Side-chain changes in a minibinder against phytanoyl-CoA dioxygenase

Our target was a bacterial phytanoyl-CoA dioxygenase: MHSPLLVRLPTQEEVDSFWADGVVCLRGALDPDAVLAMAPAVERLLQESVGETMHDMSALGAGLAAAGGTVLTGGVAGKGRFVSGTDHWRVDADCRAFALDPGLGALAATLLRSQQVYLWEDSILVKEPDTVEQTAWHQDMGYFHARGEQVCTTWIPLDRADAETGAMSFVRGSHRDGALYRPNWFVSQQSMEGTEGLEVPDIPALAAAQRVEVLQYALGPGDLTVHHARTLHAAGGNLSQHQRRRAISIRYCGEDVRYHFRPGAPRKPHHEQVQEDDPLGGPDCPRVWG

The starting binder, our first template, was: MSEREREKIENLIKILEELVKDVDNFNSPVPRVRANIALQYAKQLPEEVLERWRKVSRIQSPKERKRGLEELIEYLRRKL

Every structure and outcome here was predicted by computation, and none was verified by measurement.

1. The first variant put arginine in place of the binder's Ser57, which grazed target Gly264 from helix 3. Once arginine was introduced, the predicted interaction weakened. It did hydrogen-bond to the Gly264 backbone, so the contacts left this result unexplained.

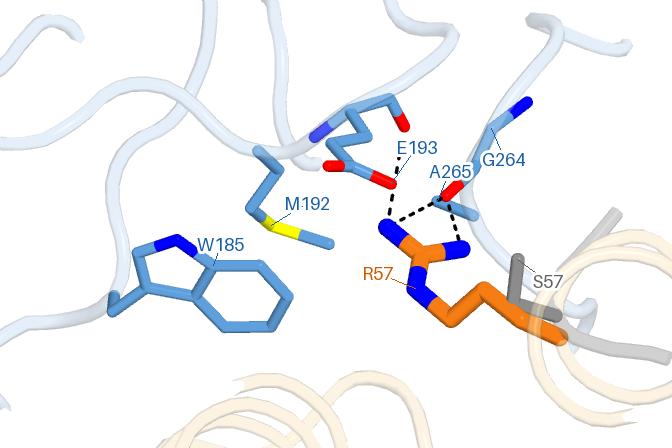
Arginine (orange) in place of Ser57 (gray), with target residues including Gly264 and Ala265 in blue. These views use one predicted model apiece and draw its polar contacts as dashes; the text counts only contacts that most of the models share.

2. Next came tyrosine in place of both Phe26, a loop residue resting on target Pro269, and Ile37, which met target Gly63 and Leu64 from helix 2. For predicted binding, the pair was highly detrimental. No reliable pose emerged, perhaps because a ring at 37 crowded the target helix.

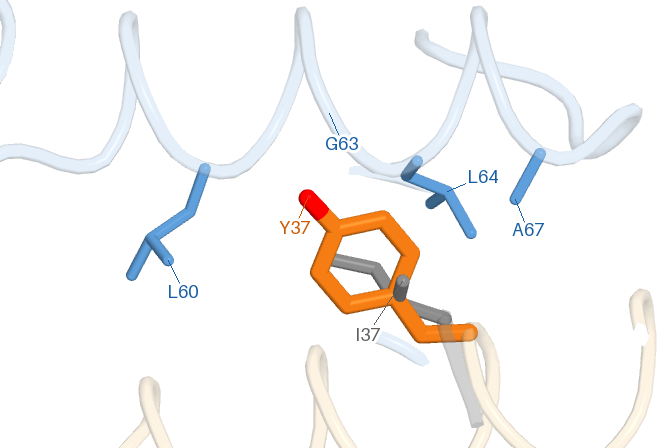
Tyrosine in place of Ile37, with target Leu60, Gly63, Leu64 and Ala67.

3. Here we had leucine in place of Phe26 and serine in place of Ala35, which had touched target Pro269 and Trp185 respectively. The prediction flagged this pair as probably indistinguishable from the template. Serine kept Trp185, while leucine only brushed the target, suggesting that the ring at 26 was dispensable.

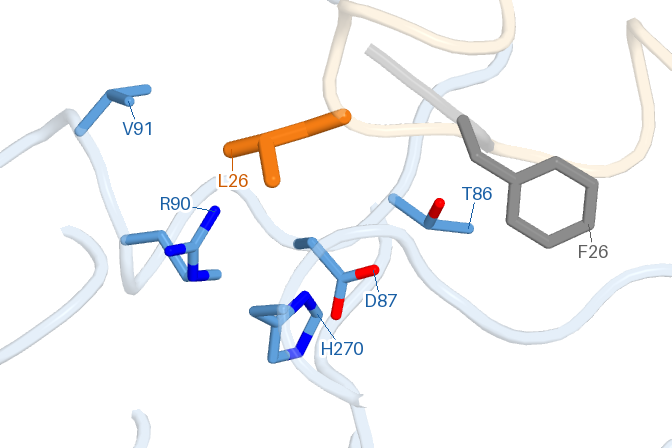
Leucine in place of Phe26, the old binder overlaid on the new pose, with target Asp87, Arg90 and His270.

4. Then came phenylalanine in place of Asn36, which lay against target Leu64 and Trp185 from helix 2. For this variant, modelled binding deteriorated sharply. The ring also reached target Ser188 and Gln190, but binder Ser28 lost its backbone hydrogen bond to target Thr86. The extra bulk may have shifted the helix.

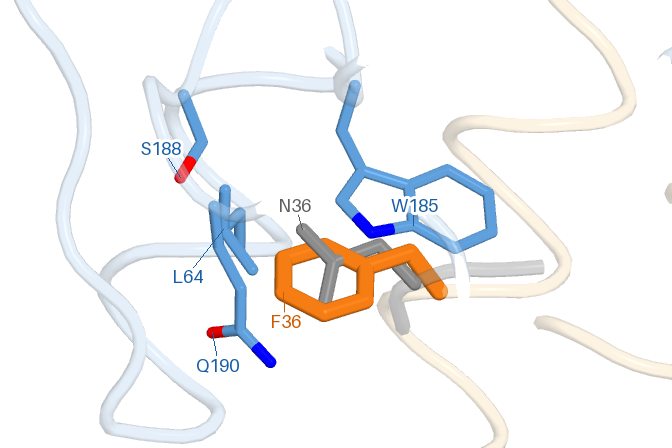
Phenylalanine in place of Asn36, with target Leu64, Trp185, Ser188 and Gln190.

5. Tyrosine in place of Ile37, the partner of target Gly63 and Leu64, returned alongside valine in place of Ile59, a loop residue skimming target Pro266. What they did, basically, was greatly reduce predicted binding. Again there was no dependable pose. The shared tyrosine was the natural suspect, although it was never tested alone.

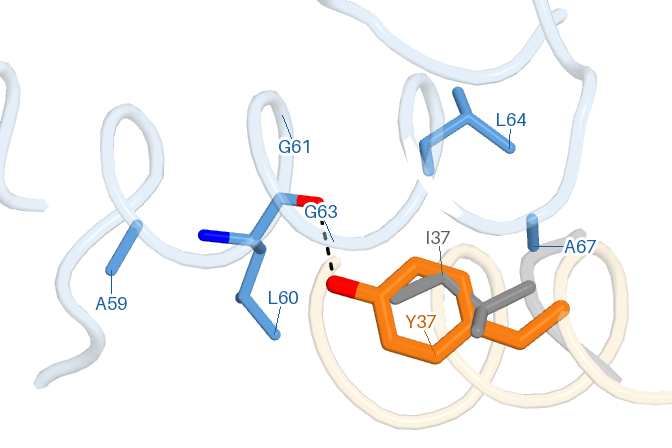
Tyrosine in place of Ile37, with target Ala59, Leu60, Gly63 and Leu64.

6. This variant had valine in place of Phe26, beside target Pro269, and methionine in place of Gln60, a loop residue hydrogen-bonded to the target backbone at Arg262 and Arg267. The changes had essentially no effect on computed binding. Valine made little contact. Methionine kept the backbone bond to Arg267 and leaned on target Phe261, possibly offsetting the lost Arg262 bond.

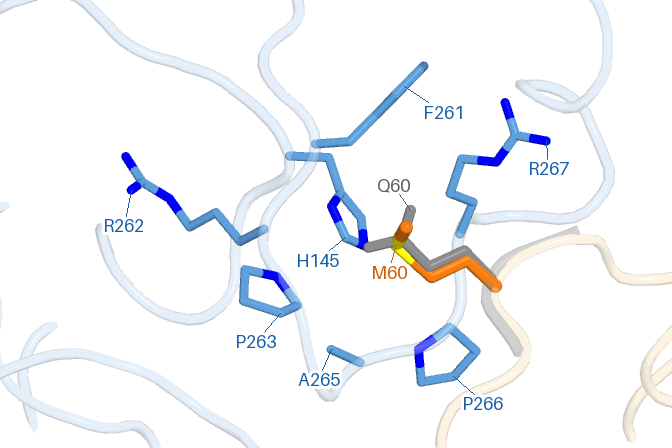
Methionine in place of Gln60, with target Phe261, Arg262 and Arg267.

7. We then had isoleucine in place of Asn36, the neighbour of target Leu64 and Trp185. Once it was introduced, the modelled interaction weakened greatly, although isoleucine kept both contacts and added target Gln190. Together with the phenylalanine result, this suggested that the site preferred something compact and polar.

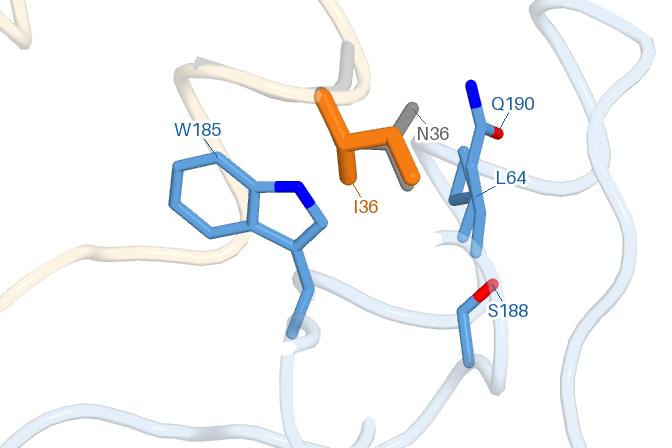
Isoleucine in place of Asn36, with target Leu64, Trp185 and Gln190.

8. Serine went in place of Asn27, a loop residue touching target Thr86 and hydrogen-bonding to its backbone, and glutamine in place of Arg32, which met target Tyr143, Trp185 and Met192 from helix 2. For this variant, predicted binding improved, and it became the template. Serine kept the hydrogen bond, glutamine kept Met192, and binder Gln60 gained a bond to the backbone of target Ala265. Removing a charge from largely nonpolar surroundings may have helped, but neither change was isolated.

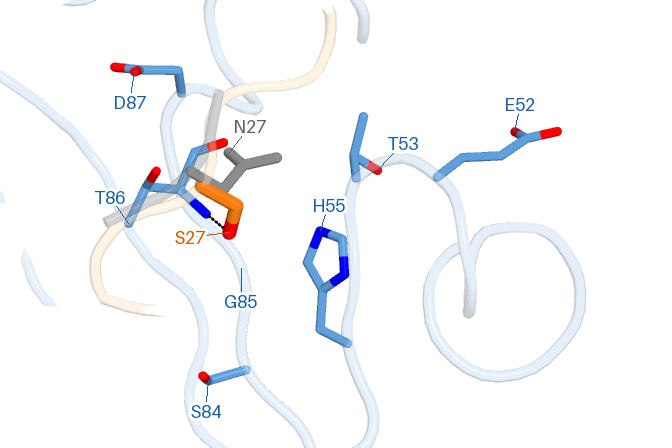
Serine in place of Asn27, with target His55, Gly85, Thr86 and Asp87.

9. Along helix 2 came alanine in place of Val33, nestled against target Leu60 and Val187, and methionine in place of Gln44, hydrogen-bonded to the backbone of target Ala67. The prediction flagged these as probably far looser than the template. The pose became uncertain; lost hydrophobic packing, the lost amide, or both could have been responsible.

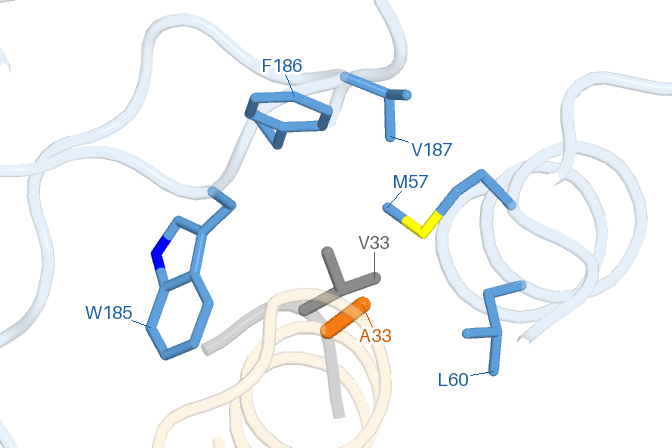
Alanine in place of Val33, with target Met57, Leu60 and Val187.

10. Next we had leucine in place of Asp22, in helix 1 without a consistent target partner, and tyrosine in place of Ser28, whose backbone bonded to target Thr86 from helix 2. For this variant, computed binding improved, and both changes were carried forward. Leucine reached target His55, while tyrosine kept the bond and met target Tyr143 and Pro266. Nearby contacts were both gained and lost, but the pair plausibly buried more nonpolar surface.

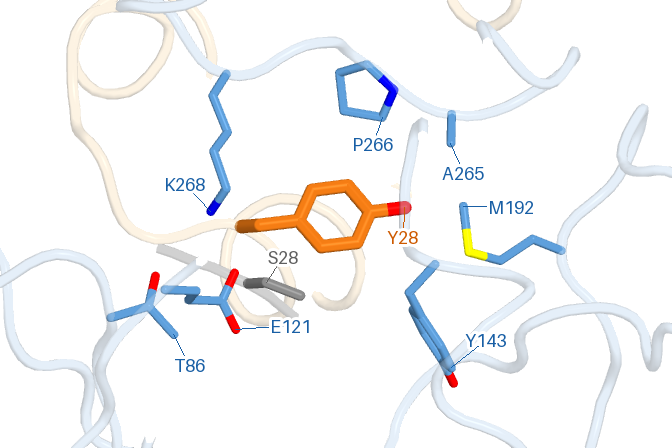
Tyrosine in place of Ser28, with target Thr86, Tyr143 and Pro266.

11. This variant carried valine in place of Pro29, which touched target Thr86, and proline in place of Tyr41, which touched target Ala67. What the pair did, basically, was cut predicted binding severely. No trustworthy pose remained. Proline lacks a backbone hydrogen-bond donor, so at 41 it may have disrupted helix 2, though valine could also have contributed.

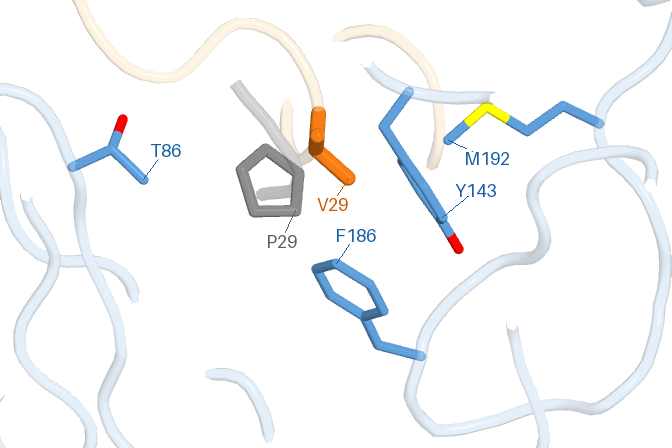
Valine in place of Pro29, with target Thr86, Tyr143 and Phe186.

12. Then came tryptophan in place of Pro31, a helix 2 residue with no lasting target contact. Tryptophan improved modelled binding and joined the template. It settled on target Pro266, and aromatic packing against proline was a likely benefit. Binder Phe26 moved from target Arg90 and Val91 to Pro266 and Lys268, binder Ser27 gained a hydrogen bond to target Thr86, and binder Leu22 left target His55.

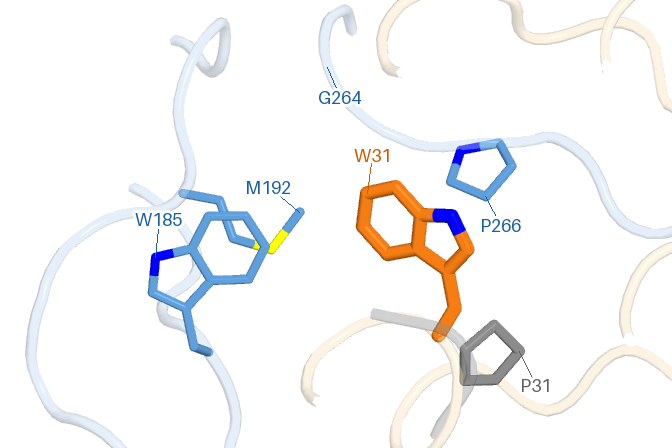
Tryptophan in place of Pro31, with target Trp185, Met192, Gly264 and Pro266.

13. Serine in place of Asp24 came with arginine in place of Lys43; the originals only grazed target Pro269 and Glu193 respectively. Once these were introduced, the predicted interaction persisted about unaltered. Serine stayed marginal, and arginine formed a salt bridge with Glu193, perhaps too exposed to water to add much.

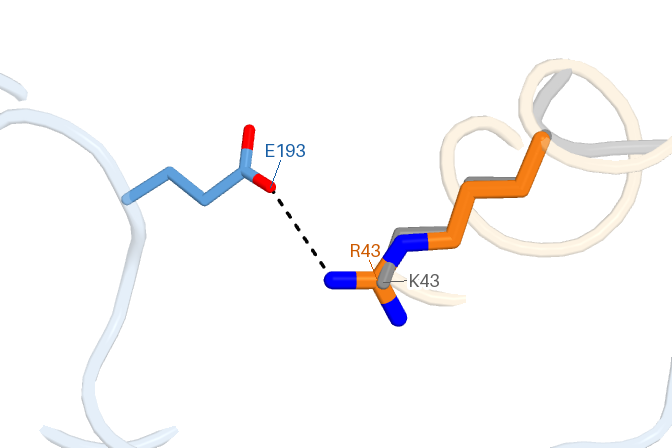
Arginine in place of Lys43, with target Glu193.

14. Here valine stood in place of Gln40, which lay on target Ala67 and Gly69, and aspartate in place of Gln60, bonded to the target backbone at Arg262, Ala265 and Arg267. For computed binding, the combination was detrimental. Valine touched target Ala67 and Gly68. Aspartate kept the Arg267 bond and added a salt bridge there, but lost the other bonds, probably because its side chain could not donate them. Either change could have caused the decline.

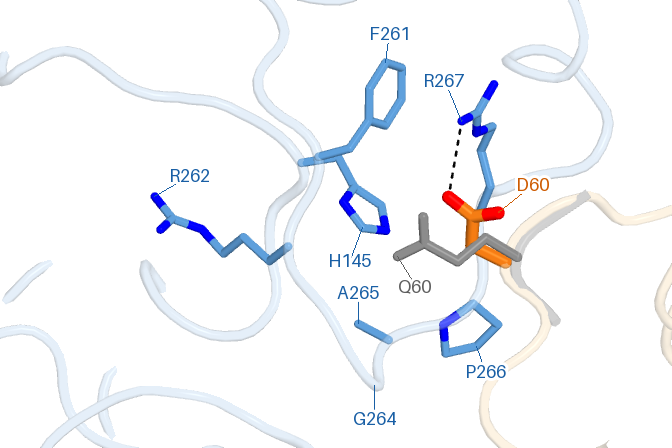
Aspartate in place of Gln60, with target Arg262, Ala265 and Arg267.

15. We then had glutamine in place of Arg34, which brushed target His55 and Leu60, and threonine in place of Ser57, which brushed target Gly264. The prediction flagged these as probably level with the template. Glutamine rested on Leu60, threonine stayed peripheral, and binder Ala35 lost target Trp185, possibly an even trade.

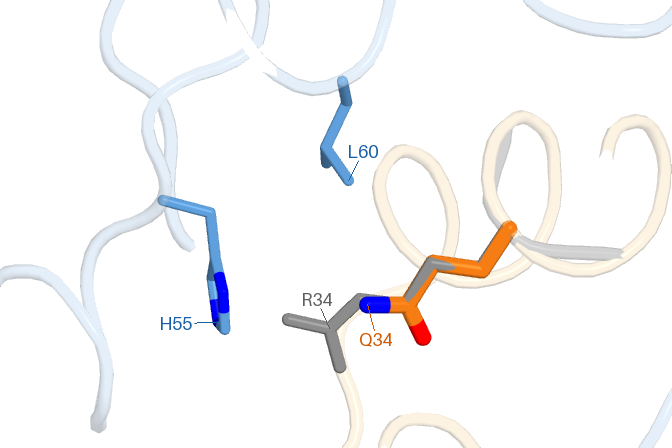
Glutamine in place of Arg34, with target His55 and Leu60.

16. Tryptophan went in place of both Tyr41, on target Ala67, and Arg65, which reached target Pro266 from helix 4. For this variant, modelled binding persisted roughly unchanged. Both contacts survived, Trp41 added target Ala66, and binder Trp31 added target Ala265. These positions apparently had room for large rings but little need of them.

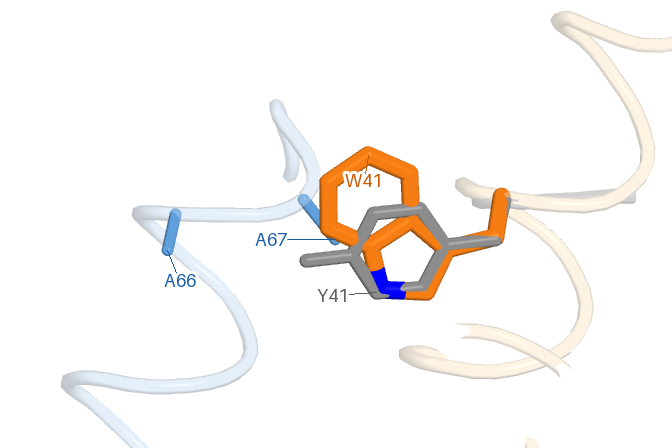
Tryptophan in place of Tyr41, with target Ala66 and Ala67.

17. This variant put proline in place of Ser27, hydrogen-bonded to target Thr86, and phenylalanine in place of Gln40, against target Ala67 and Gly69. What they did, basically, was reduce predicted binding steeply. Proline traded the bond for contact with target His55, phenylalanine spread over target Leu64 and Ala67 through Gly69, and binder Gln32 lost target Phe186. The missing bond, a stiffened loop or crowding at 40 might have explained it.

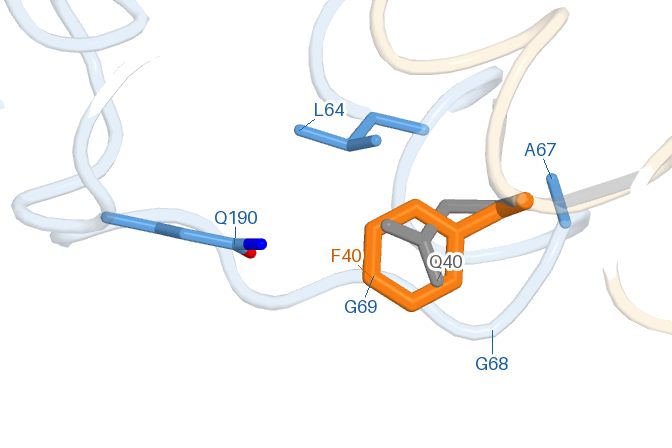
Phenylalanine in place of Gln40, with target Leu64, Ala67, Gly68 and Gly69.

So the best design was variant 12, carrying Leu22, Ser27, Tyr28, Trp31 and Gln32. Its interface was confidently modelled, and it was predicted to bind far better than the start: MSEREREKIENLIKILEELVKLVDNFSYPVWQVRANIALQYAKQLPEEVLERWRKVSRIQSPKERKRGLEELIEYLRRKL

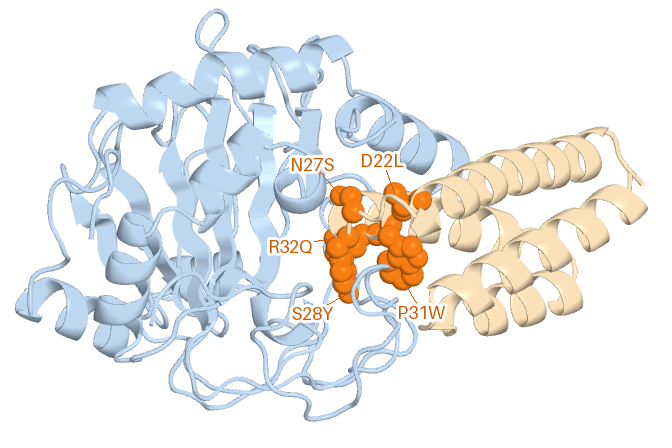
The final complex, target pale blue and binder pale orange, with side chains that differ from the start as orange spheres.

What, then, did this target want? The predictions favored a binder built around helix 2, with aromatic rings at 28 and 31 facing target Tyr143, Met192, Ala265 and Pro266. They also favored serine at 27, bonded to target Thr86, together with neutral glutamine at 32. Of these gains, only tryptophan at 31 was tested alone.

Further along, they favored keeping medium-sized aliphatic side chains at binder positions 33 and 37, and asparagine at 36, against the target helix bearing Leu60 and Leu64. Binder glutamines at 40 and 44 met that helix's end, and another at 60 held the target loop around Arg262, where methionine also seemed tolerable.

The clearest thing to avoid was a larger hydrophobic residue at 36. Paired changes also cast suspicion on tyrosine at 37, alanine at 33, and proline at 27 or 41. And an extra salt bridge or hydrogen bond was no guarantee of tighter predicted binding.